Interviewer: What is the target, and where does the binder sit?

Designer: The target is an acyl-CoA thioesterase. The site spans several strands and the helices and loops beside them, and the 72-residue minibinder meets it with two helices joined by a loop. All structures and binding effects here are computed predictions, not experimental measurements.

Interviewer: The target sequence is: MDRQTAFGRQRERFLVSTDLTPRRAADSTTVLSVVMELVHANNAGYVHGGTIMRLVDTAAGIAAIKHARRRVVTVAMDDMSFLAPVYIGDLVTVRAMVNDAHRTSMEIGVRVDVETVPSGETRHVASAHLVFVGLDENGKPTRVPPVIAESDDEKRRQAQARIRREQRLVRKRALGEAASEAR

The starting binder is: GEEEAARKQLLAQQIAAQIQFDRLFILFIEVMKDHDDDADLSAEQIAQPSQNYRTLLGEFETMESEALEELN

This is the structural model for those sequences.
């Protein structure tokens, strides 16, 4: 197994040495564009929501990797909305960016737009928020850098991400208490 | 008609997404039940939930199809 040279091992160690210098939200920006083909759709020509969901997870994972500079895993999808149908031949564009980070976790916001080719008309068809955890070389959760929100939109997204995190923790405690009472 | 079919497809996707969010939230609780989302989780505590998430992601198309049949 020759995947790591001495040079590559030094770069990997440097990245793993936990450079926790805050990173700009904009540096995590990820864009994927894919034309929808027959394999992506059902027999009636509508693109499966699962196809869109897999693209969302992929784009969000890349944004999380850019922020954390290490392996990440998805631990939650907070919400996802489907707002319009997607058809074979449509150009799907998925845009992801980190909204906020806590100690080992990150929330990534994702937006899905579709362009009808050849007219160029676009529409917003889905959005989602996903939570990723950064992993060390042993697969254990590890610290990730804080996020620098620069623009007003980025600051708003960061504030909203913090609210969503608090809501997740409240819901977790409530469900944990209900389970204990049922025992 | 074609317009009705498109509305049913979209509604089926929304129903599948709602069911999926409930399942994914339960998975999140299992991962984080003794910790906040940045707690000291082991590699084993992350591996199974991560695999379960990928399984749920793959089941979405089936759930869409089932919801569409219920609407028809």
């Amino acid at each position: 197994m020759d995947r790591q040279t001495a040079f590559g091992r030094q770069r990997e160690r440097f990245l793993v040495s936990t450079d926790l210098t805050p990173r700009r939200a904009a540096d995590s920006t990820t864009v994927l564009s894919v034309v929808m083909e027959l394999v992506h759709a059902n027999n009636a020509g509508y693109v499966h929501g699962g196809t869109i969901m897999r693209l969302v997870d992929t784009a969000a994972g890349i944004a999380a990797i850019k922020h954390a500079r290490r392996r990440v895993v998805t631990v939650a999808m907070d919400d996802m909305s489907f707002l319009a149908p997607v058809y074979i031949g449509d150009l799907v564009t998925v845009r992801a960016m980190v909204n906020d980070a806590h100690r080992t976790s990150m929330e990534i916001g994702v937006r899905v737009d579709v362009e009808t080719v050849p007219s160029g008309e676009t529409r917003h068809v889905a959005s989602a928020h996903l939570v990723f955890v950064g992993l060390d070389e042993n697969g254990k959760p590890t610290r990730v850098p804080p996020v620098i929100a620069e623009s007003d939109d980025e600051k708003r997204r960061q504030a909203q991400a913090r609210i969503r995190r608090e809501q997740r923790l409240v819901r977790k405690r409530a469900l944990g208490e209900a389970a204990s009472e049922a025992r | 008609g074609e317009e009705e079919a498109a509305r049913k497809q979209l509604l089926a996707q929304q129903i599948a997404a709602q069911i999926q969010f409930d399942r994914l939230f339960i998975l999140f609780i299992e991962v984080m039940k003794d910790h906040d989302d940045d707690a000291d989780l082991s590699a084993e505590q992350i591996a199974q939930p991560s695999q379960n998430y990928r399984t749920l992601l793959g089941e979405f198309e089936t759930m869409e199809s089932e919801a569409l049949e219920e609407l028809n």

The first round changes binder tyrosine 53 to phenylalanine. What happens?

Designer: Tyr53, in the second helix, lies against target Asp57, Thr74 and Met77 and hydrogen bonds to Asp57. The substitution is predicted to be neutral, so the start remains the best design so far. Phenylalanine loses the hydrogen bond but keeps the same neighbours, which suggests that the ring matters more than the hydroxyl.

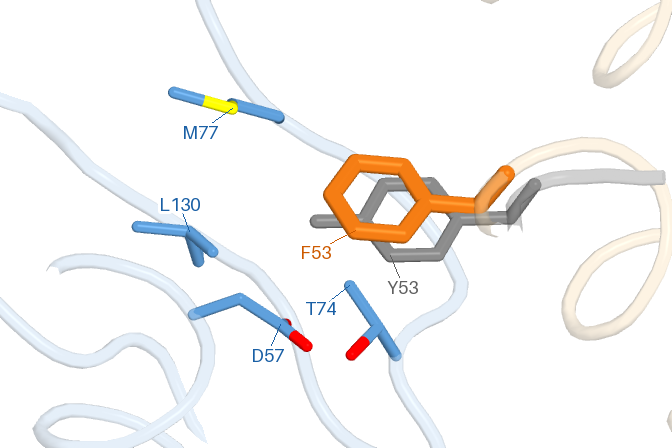
Tyrosine 53 to phenylalanine, with the old side chain gray, the new one orange, and target Asp57, Thr74 and Met77 blue. Here and below, any dashes link polar atoms that lie close in one sampled model; the description keeps to bonds found in a majority of the models.

Interviewer: What about leucine 10 to isoleucine?

Designer: Leu10, in the first helix, touches target Phe82, Leu83 and Ala84. The prediction is neutral, and leucine stays. Isoleucine meets target Ala84 and Pro85, apparently trading one hydrophobic contact for a comparable one.

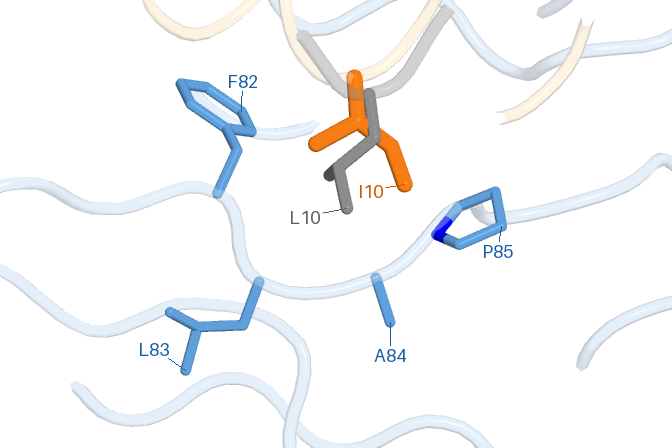
Leucine 10 to isoleucine, beside target Phe82, Leu83, Ala84 and Pro85.

Interviewer: And phenylalanine 21 to proline?

Designer: Phe21 reaches from the first helix to target Met77, Asp79 and Met80. Proline is predicted to be deleterious and is dropped. The variant cannot be placed reliably on the target. Proline lacks the backbone hydrogen that a helix uses for bonding, so it may distort the helix as well as removing the ring.

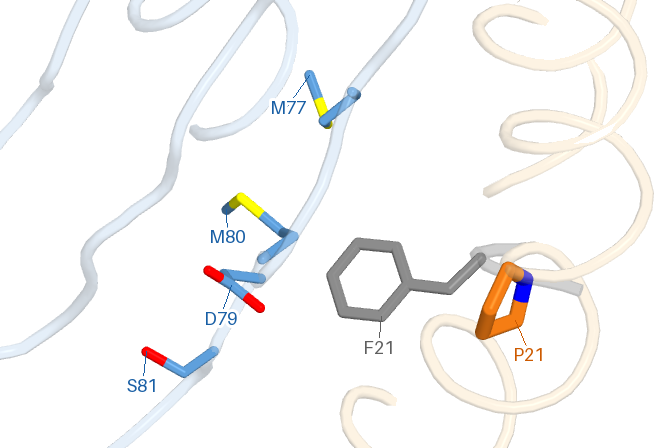
Phenylalanine 21 to proline, near target Met77, Asp79 and Met80.

Interviewer: How do aspartate 22 to leucine and phenylalanine 25 to aspartate fare together?

Designer: Both are in the first helix, where Asp22 forms a salt bridge with target Arg171 and Phe25 rests on target Arg171 and Leu175. The pair is predicted to be deleterious and is set aside. No dependable binding geometry emerges. A charge beside the target's hydrophobic Leu175 could be costly, but neither substitution is isolated.

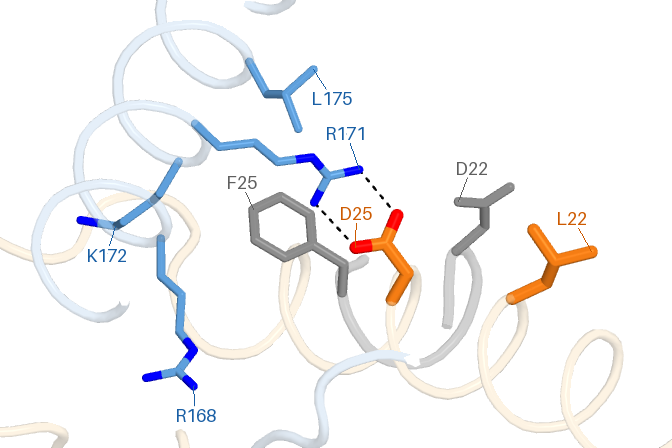
Aspartate 22 to leucine and phenylalanine 25 to aspartate, near target Arg171 and Leu175.

Interviewer: What of alanine 5 to serine with tyrosine 53 to glutamate?

Designer: Ala5, early in the first helix, only grazes target Tyr46, while Tyr53 has its ring against target Asp57, Thr74 and Met77. This round is predicted to be deleterious, so neither is kept. The variant's placement is uncertain. Glutamate removes the ring and may repel target Asp57, though serine could contribute too.

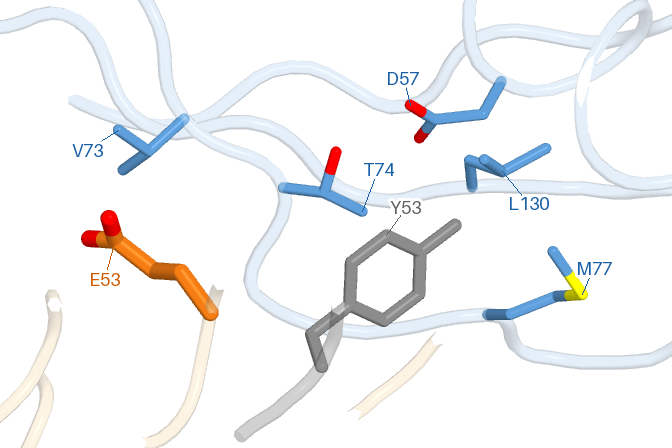
Tyrosine 53 to glutamate, with the variant laid onto the earlier design's pose near target Asp57, Thr74 and Met77.

Interviewer: What does proline 49 to leucine do?

Designer: Pro49, in the second helix, has no consistent contact with the target. The substitution is predicted to be strongly beneficial, and this becomes the best design so far. Leu49 settles against target Val75, on a strand. In the binder's loop, Lys33 and Asp36 gain interactions with target Lys172, although Leu41 loses target Pro141. Leucine probably both steadies the helix and covers a hydrophobic spot.

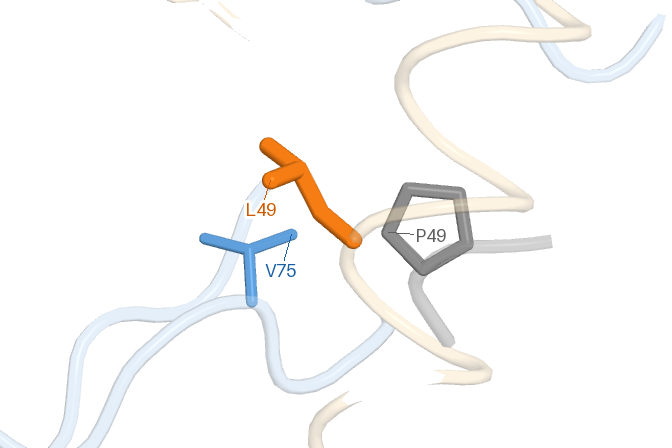
Proline 49 to leucine, beside target Val75.

Interviewer: On that design, what follows from aspartate 36 to glutamate and alanine 39 to aspartate?

Designer: Both are in the loop. Asp36 touches target Leu169 and forms salt bridges with Lys172 and Arg173, while Ala39 lies against target Arg103 and Thr104. The combination is predicted to be deleterious and is discarded. Asp39 hydrogen bonds along target His102 to Ser105 and pairs with Arg165, but Glu36 loses its salt bridges and binder Asp37 lets go of target His102 and Arg103. The new polar contacts may not repay those displaced.

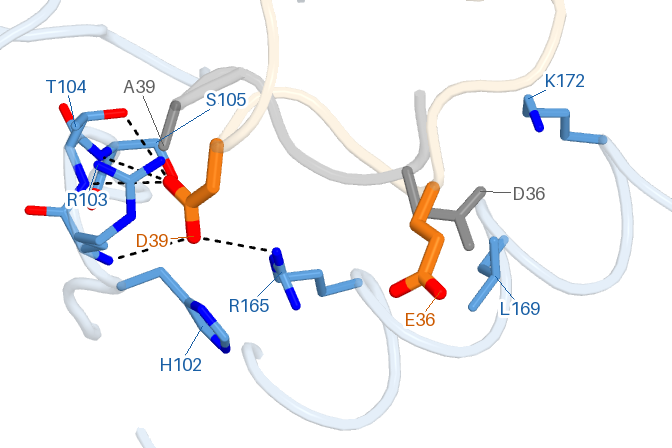
Aspartate 36 to glutamate and alanine 39 to aspartate, with target His102 to Ser105, Arg165, Leu169 and Lys172.

Interviewer: And aspartate 34 to tryptophan?

Designer: Asp34, also in the loop, just brushes target Lys172. Tryptophan is predicted to be strongly deleterious, so aspartate stays. The new ring makes hardly any contact either, while binder Met32 and Lys33 lose their hold on Lys172, and binder Phe28 shifts from target Arg168 to that lysine. The bulk or the lost charge may unsettle the loop.

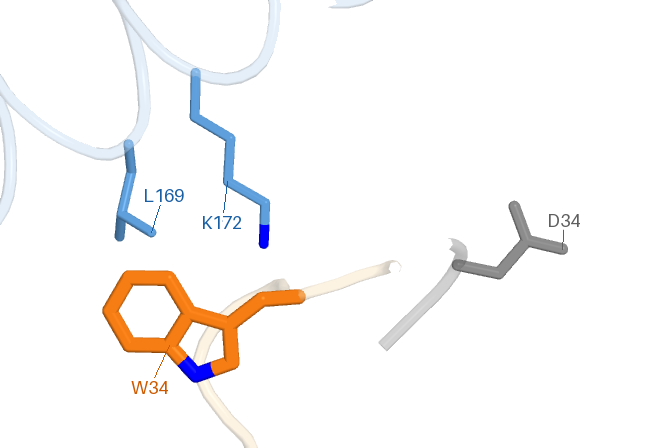
Aspartate 34 to tryptophan, with the old binder laid onto the new pose near target Leu169 and Lys172.

Interviewer: How about glutamine 20 to phenylalanine with phenylalanine 21 to leucine?

Designer: In the first helix, Gln20 has no lasting target partner, and Phe21 touches target Met77, Asp79 and Met80. Together the substitutions are predicted to be beneficial, and both join Leu49 in the best design so far. Phe20 reaches target Met53 and Met77, while Leu21 retains Met77 and Asp79. Binder Leu24 and Phe28 also pick up target Ala76. Flexible, nonpolar methionines fit well around aromatic rings, which may explain the gain, but the credit belongs to the pair.

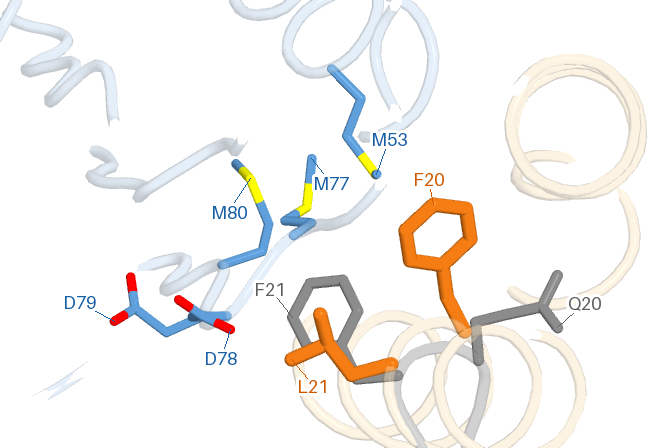
Glutamine 20 to phenylalanine and phenylalanine 21 to leucine, with target Met53, Met77, Asp79 and Met80.

Interviewer: What happens with methionine 32 to glutamine and tyrosine 53 to lysine?

Designer: Met32 ends the first helix against target Lys172, and Tyr53 now contacts target Asp57 and Thr74. The predicted effect is strongly deleterious, and neither carries forward. Gln32 hydrogen bonds to Lys172, and Lys53 forms a salt bridge with Asp57 and a hydrogen bond with Thr74. However, binder Leu24 loses target Ala76 and Met77, and binder Phe28 also leaves Ala76. Polar bonds seem a poor exchange for that hydrophobic packing.

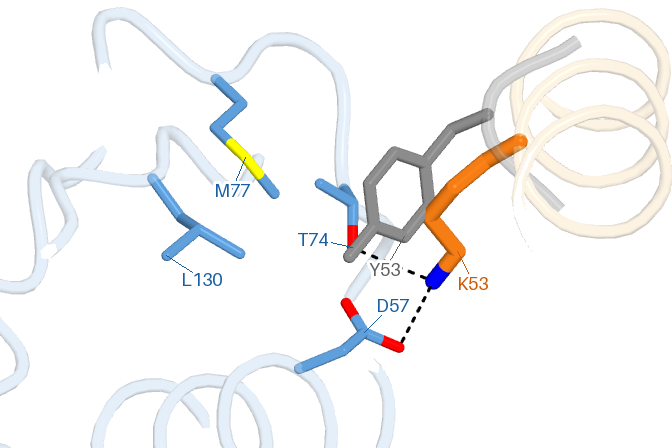
Tyrosine 53 to lysine, near target Asp57, Thr74 and Met77.

Interviewer: And aspartate 37 to glutamate?

Designer: From the loop, Asp37 hydrogen bonds to target His102 and forms salt bridges with Arg103 and Arg165. The longer acid is predicted to be neutral and is not adopted. It loses Arg165 but holds His102 and Arg103, which appears to be enough.

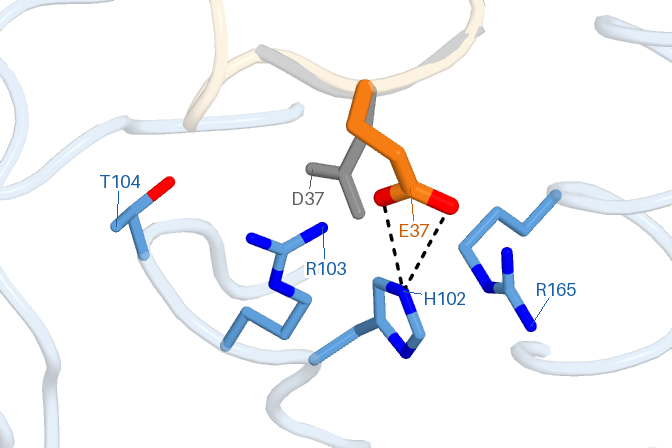
Aspartate 37 to glutamate, with target His102, Arg103 and Arg165.

Interviewer: What about phenylalanine 25 to leucine?

Designer: Phe25 lies along a target helix at Arg171, Lys172 and Leu175. This round is predicted to be neutral, leaving phenylalanine in place. Leucine touches only Leu175, and binder Asp22 loses its salt bridge with Arg171, so neither the ring nor that bridge looks essential.

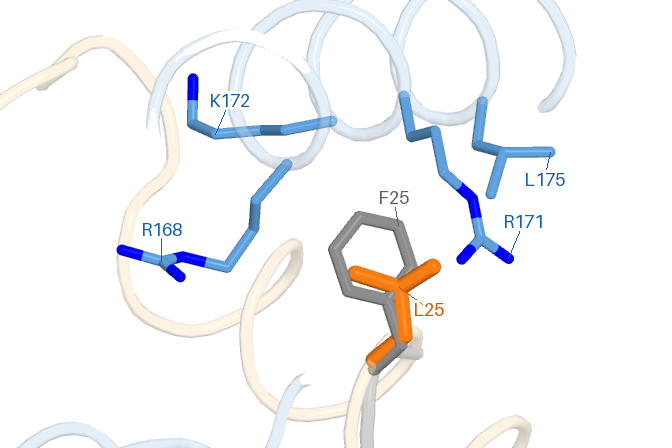
Phenylalanine 25 to leucine, beside target Arg171, Lys172 and Leu175.

Interviewer: How do leucine 24 to glutamine and aspartate 38 to phenylalanine fare?

Designer: Leu24, in the first helix, covers target Ala76 and Met77. Asp38, in the loop, hydrogen bonds to target Thr104 and Ser105 and touches Val133. The pair is predicted to be strongly deleterious and is rejected. The modelled arrangement is too uncertain to give contacts. Either mismatch could be responsible: a polar group on a hydrophobic patch, or a large ring where a small acid makes hydrogen bonds.

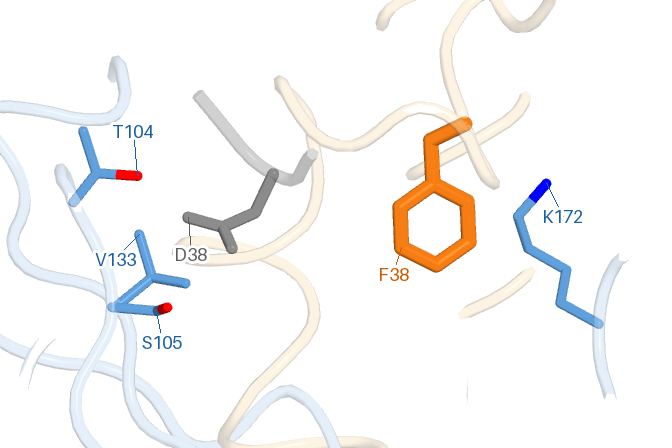
Aspartate 38 to phenylalanine, with the variant laid onto the earlier design's pose near target Thr104, Ser105 and Val133.

Interviewer: What does glutamate 61 to glycine do?

Designer: Glu61, in the second helix, touches target His48 and forms a salt bridge with target Arg54. Removing its side chain is predicted to be neutral, and glutamate is retained. Glycine makes no persistent contact, and binder Glu64 loses a hydrogen bond to target Gly50. The contacts do not explain why these losses cost so little.

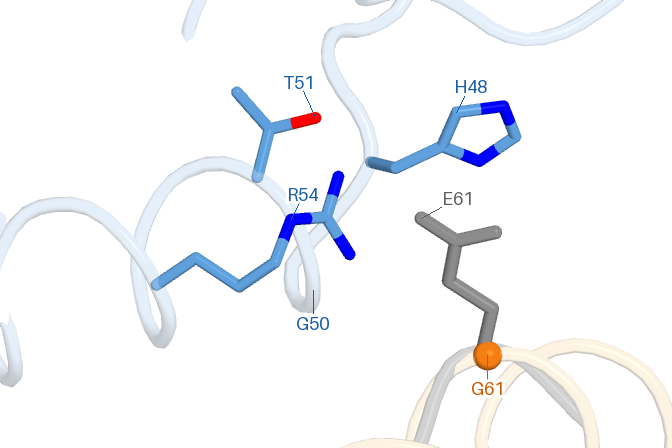
Glutamate 61 to glycine, near target His48, Gly50 and Arg54.

Interviewer: And glutamine 14 to histidine with aspartate 34 to glutamate?

Designer: Gln14, in the first helix, hydrogen bonds to the backbone of target Phe82, while Asp34 skims target Lys172. The prediction is neutral, so the best design so far stands. His14 loses the bond, Glu34 remains at the fringe, and binder Glu61 gains a hydrogen bond to target His48. Unlike tryptophan, glutamate preserves the charge and adds little bulk, which may be why it is tolerated.

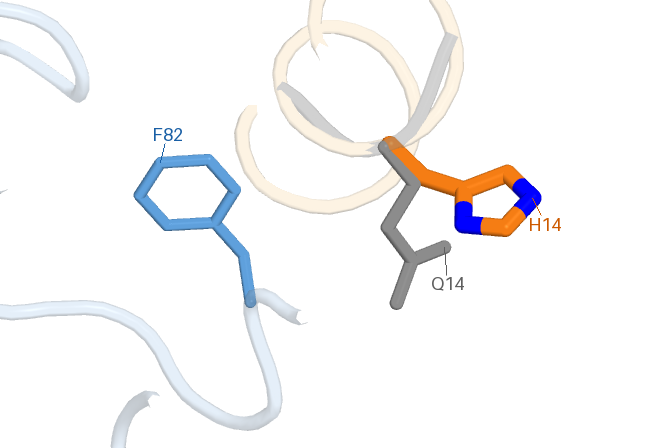
Glutamine 14 to histidine, beside target Phe82.

Interviewer: What about phenylalanine 25 to glutamine?

Designer: Phe25 still rests on target Arg171, Lys172 and Leu175. Glutamine is predicted to be neutral and is not taken up. It keeps only Arg171, whose salt bridge with binder Asp22 again disappears. This position seems to accept quite different uncharged side chains.

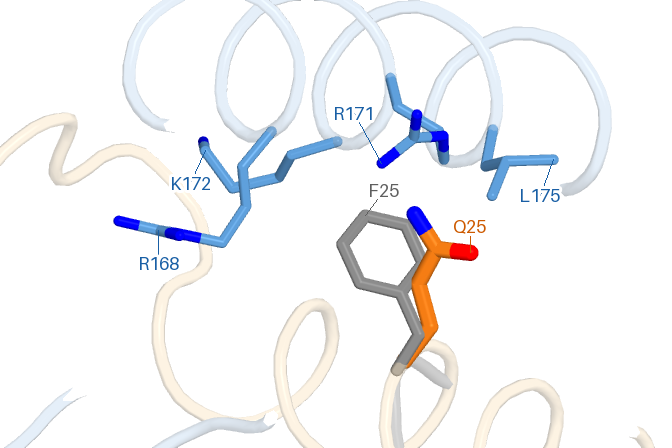
Phenylalanine 25 to glutamine, near target Arg171, Lys172 and Leu175.

Interviewer: And glutamine 9 to phenylalanine with aspartate 38 to phenylalanine?

Designer: Gln9, in the first helix, hydrogen bonds to target Asn42 and leans on Tyr46, while Asp38 bonds to target Thr104 and Ser105. This combination is predicted to be strongly deleterious and is left behind. It yields no trustworthy placement. Both rounds containing Phe38 fare badly, which casts suspicion on it, although it never appears alone.

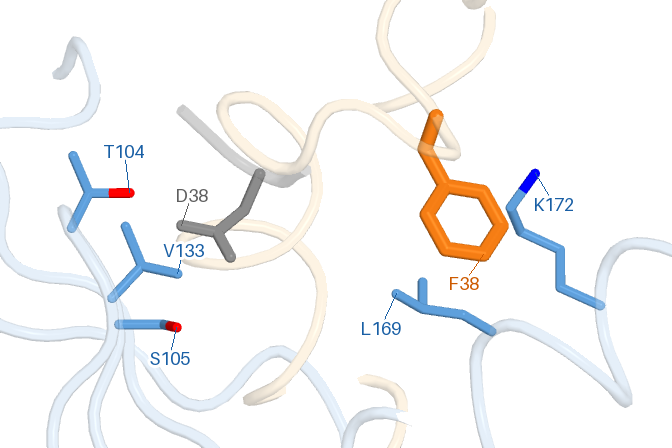
Aspartate 38 to phenylalanine, with the variant laid onto the earlier design's pose near target Thr104, Ser105, Val133 and Leu169.

Interviewer: Which design is best overall?

Designer: The one combining proline 49 to leucine, glutamine 20 to phenylalanine and phenylalanine 21 to leucine. It is predicted to be far better than the start, and its interface is modelled with confidence.

Its sequence is: GEEEAARKQLLAQQIAAQIFLDRLFILFIEVMKDHDDDADLSAEQIAQLSQNYRTLLGEFETMESEALEELN

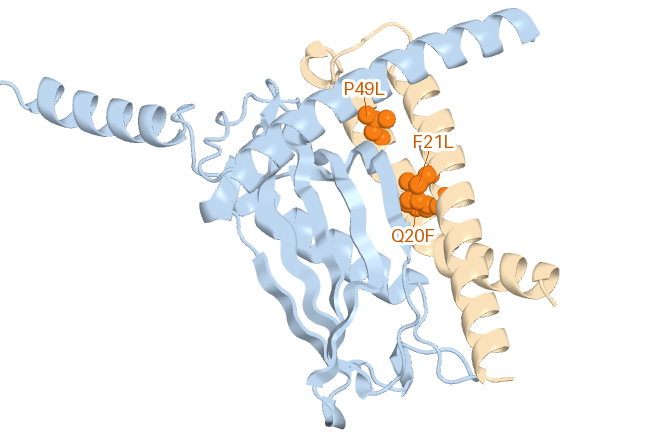
The whole final complex, with the target pale blue, the binder pale orange, and side chains that differ from the start as orange spheres.

Interviewer: So what does this target want from a binder?

Designer: The predictions favor hydrophobic coverage of target Met53, Val75, Ala76 and Met77, supplied here by binder Phe20, Leu21, Leu24, Phe28 and Leu49. They also favor an aromatic ring at binder position 53, with or without a hydroxyl. Binder Leu10, Ala17 and Phe60 surround target Phe82, though only the first of these is varied.

In the binder's loop, they favor acids at positions 36 to 38, facing target His102 to Ser105, Arg165, Lys172 and Arg173. Position 37 takes either acid, and helical positions 14, 25 and 61 allow some freedom.

They argue against proline at helical positions 21 and 49, and against tryptophan at position 34. With less certainty, because the evidence comes from paired substitutions, they also disfavor a charge at 53, aspartate at 25, a polar residue at 24 and a large ring at 38. Added hydrogen bonds and salt bridges bring no predicted benefit here when the surrounding hydrophobic packing or loop contacts give way.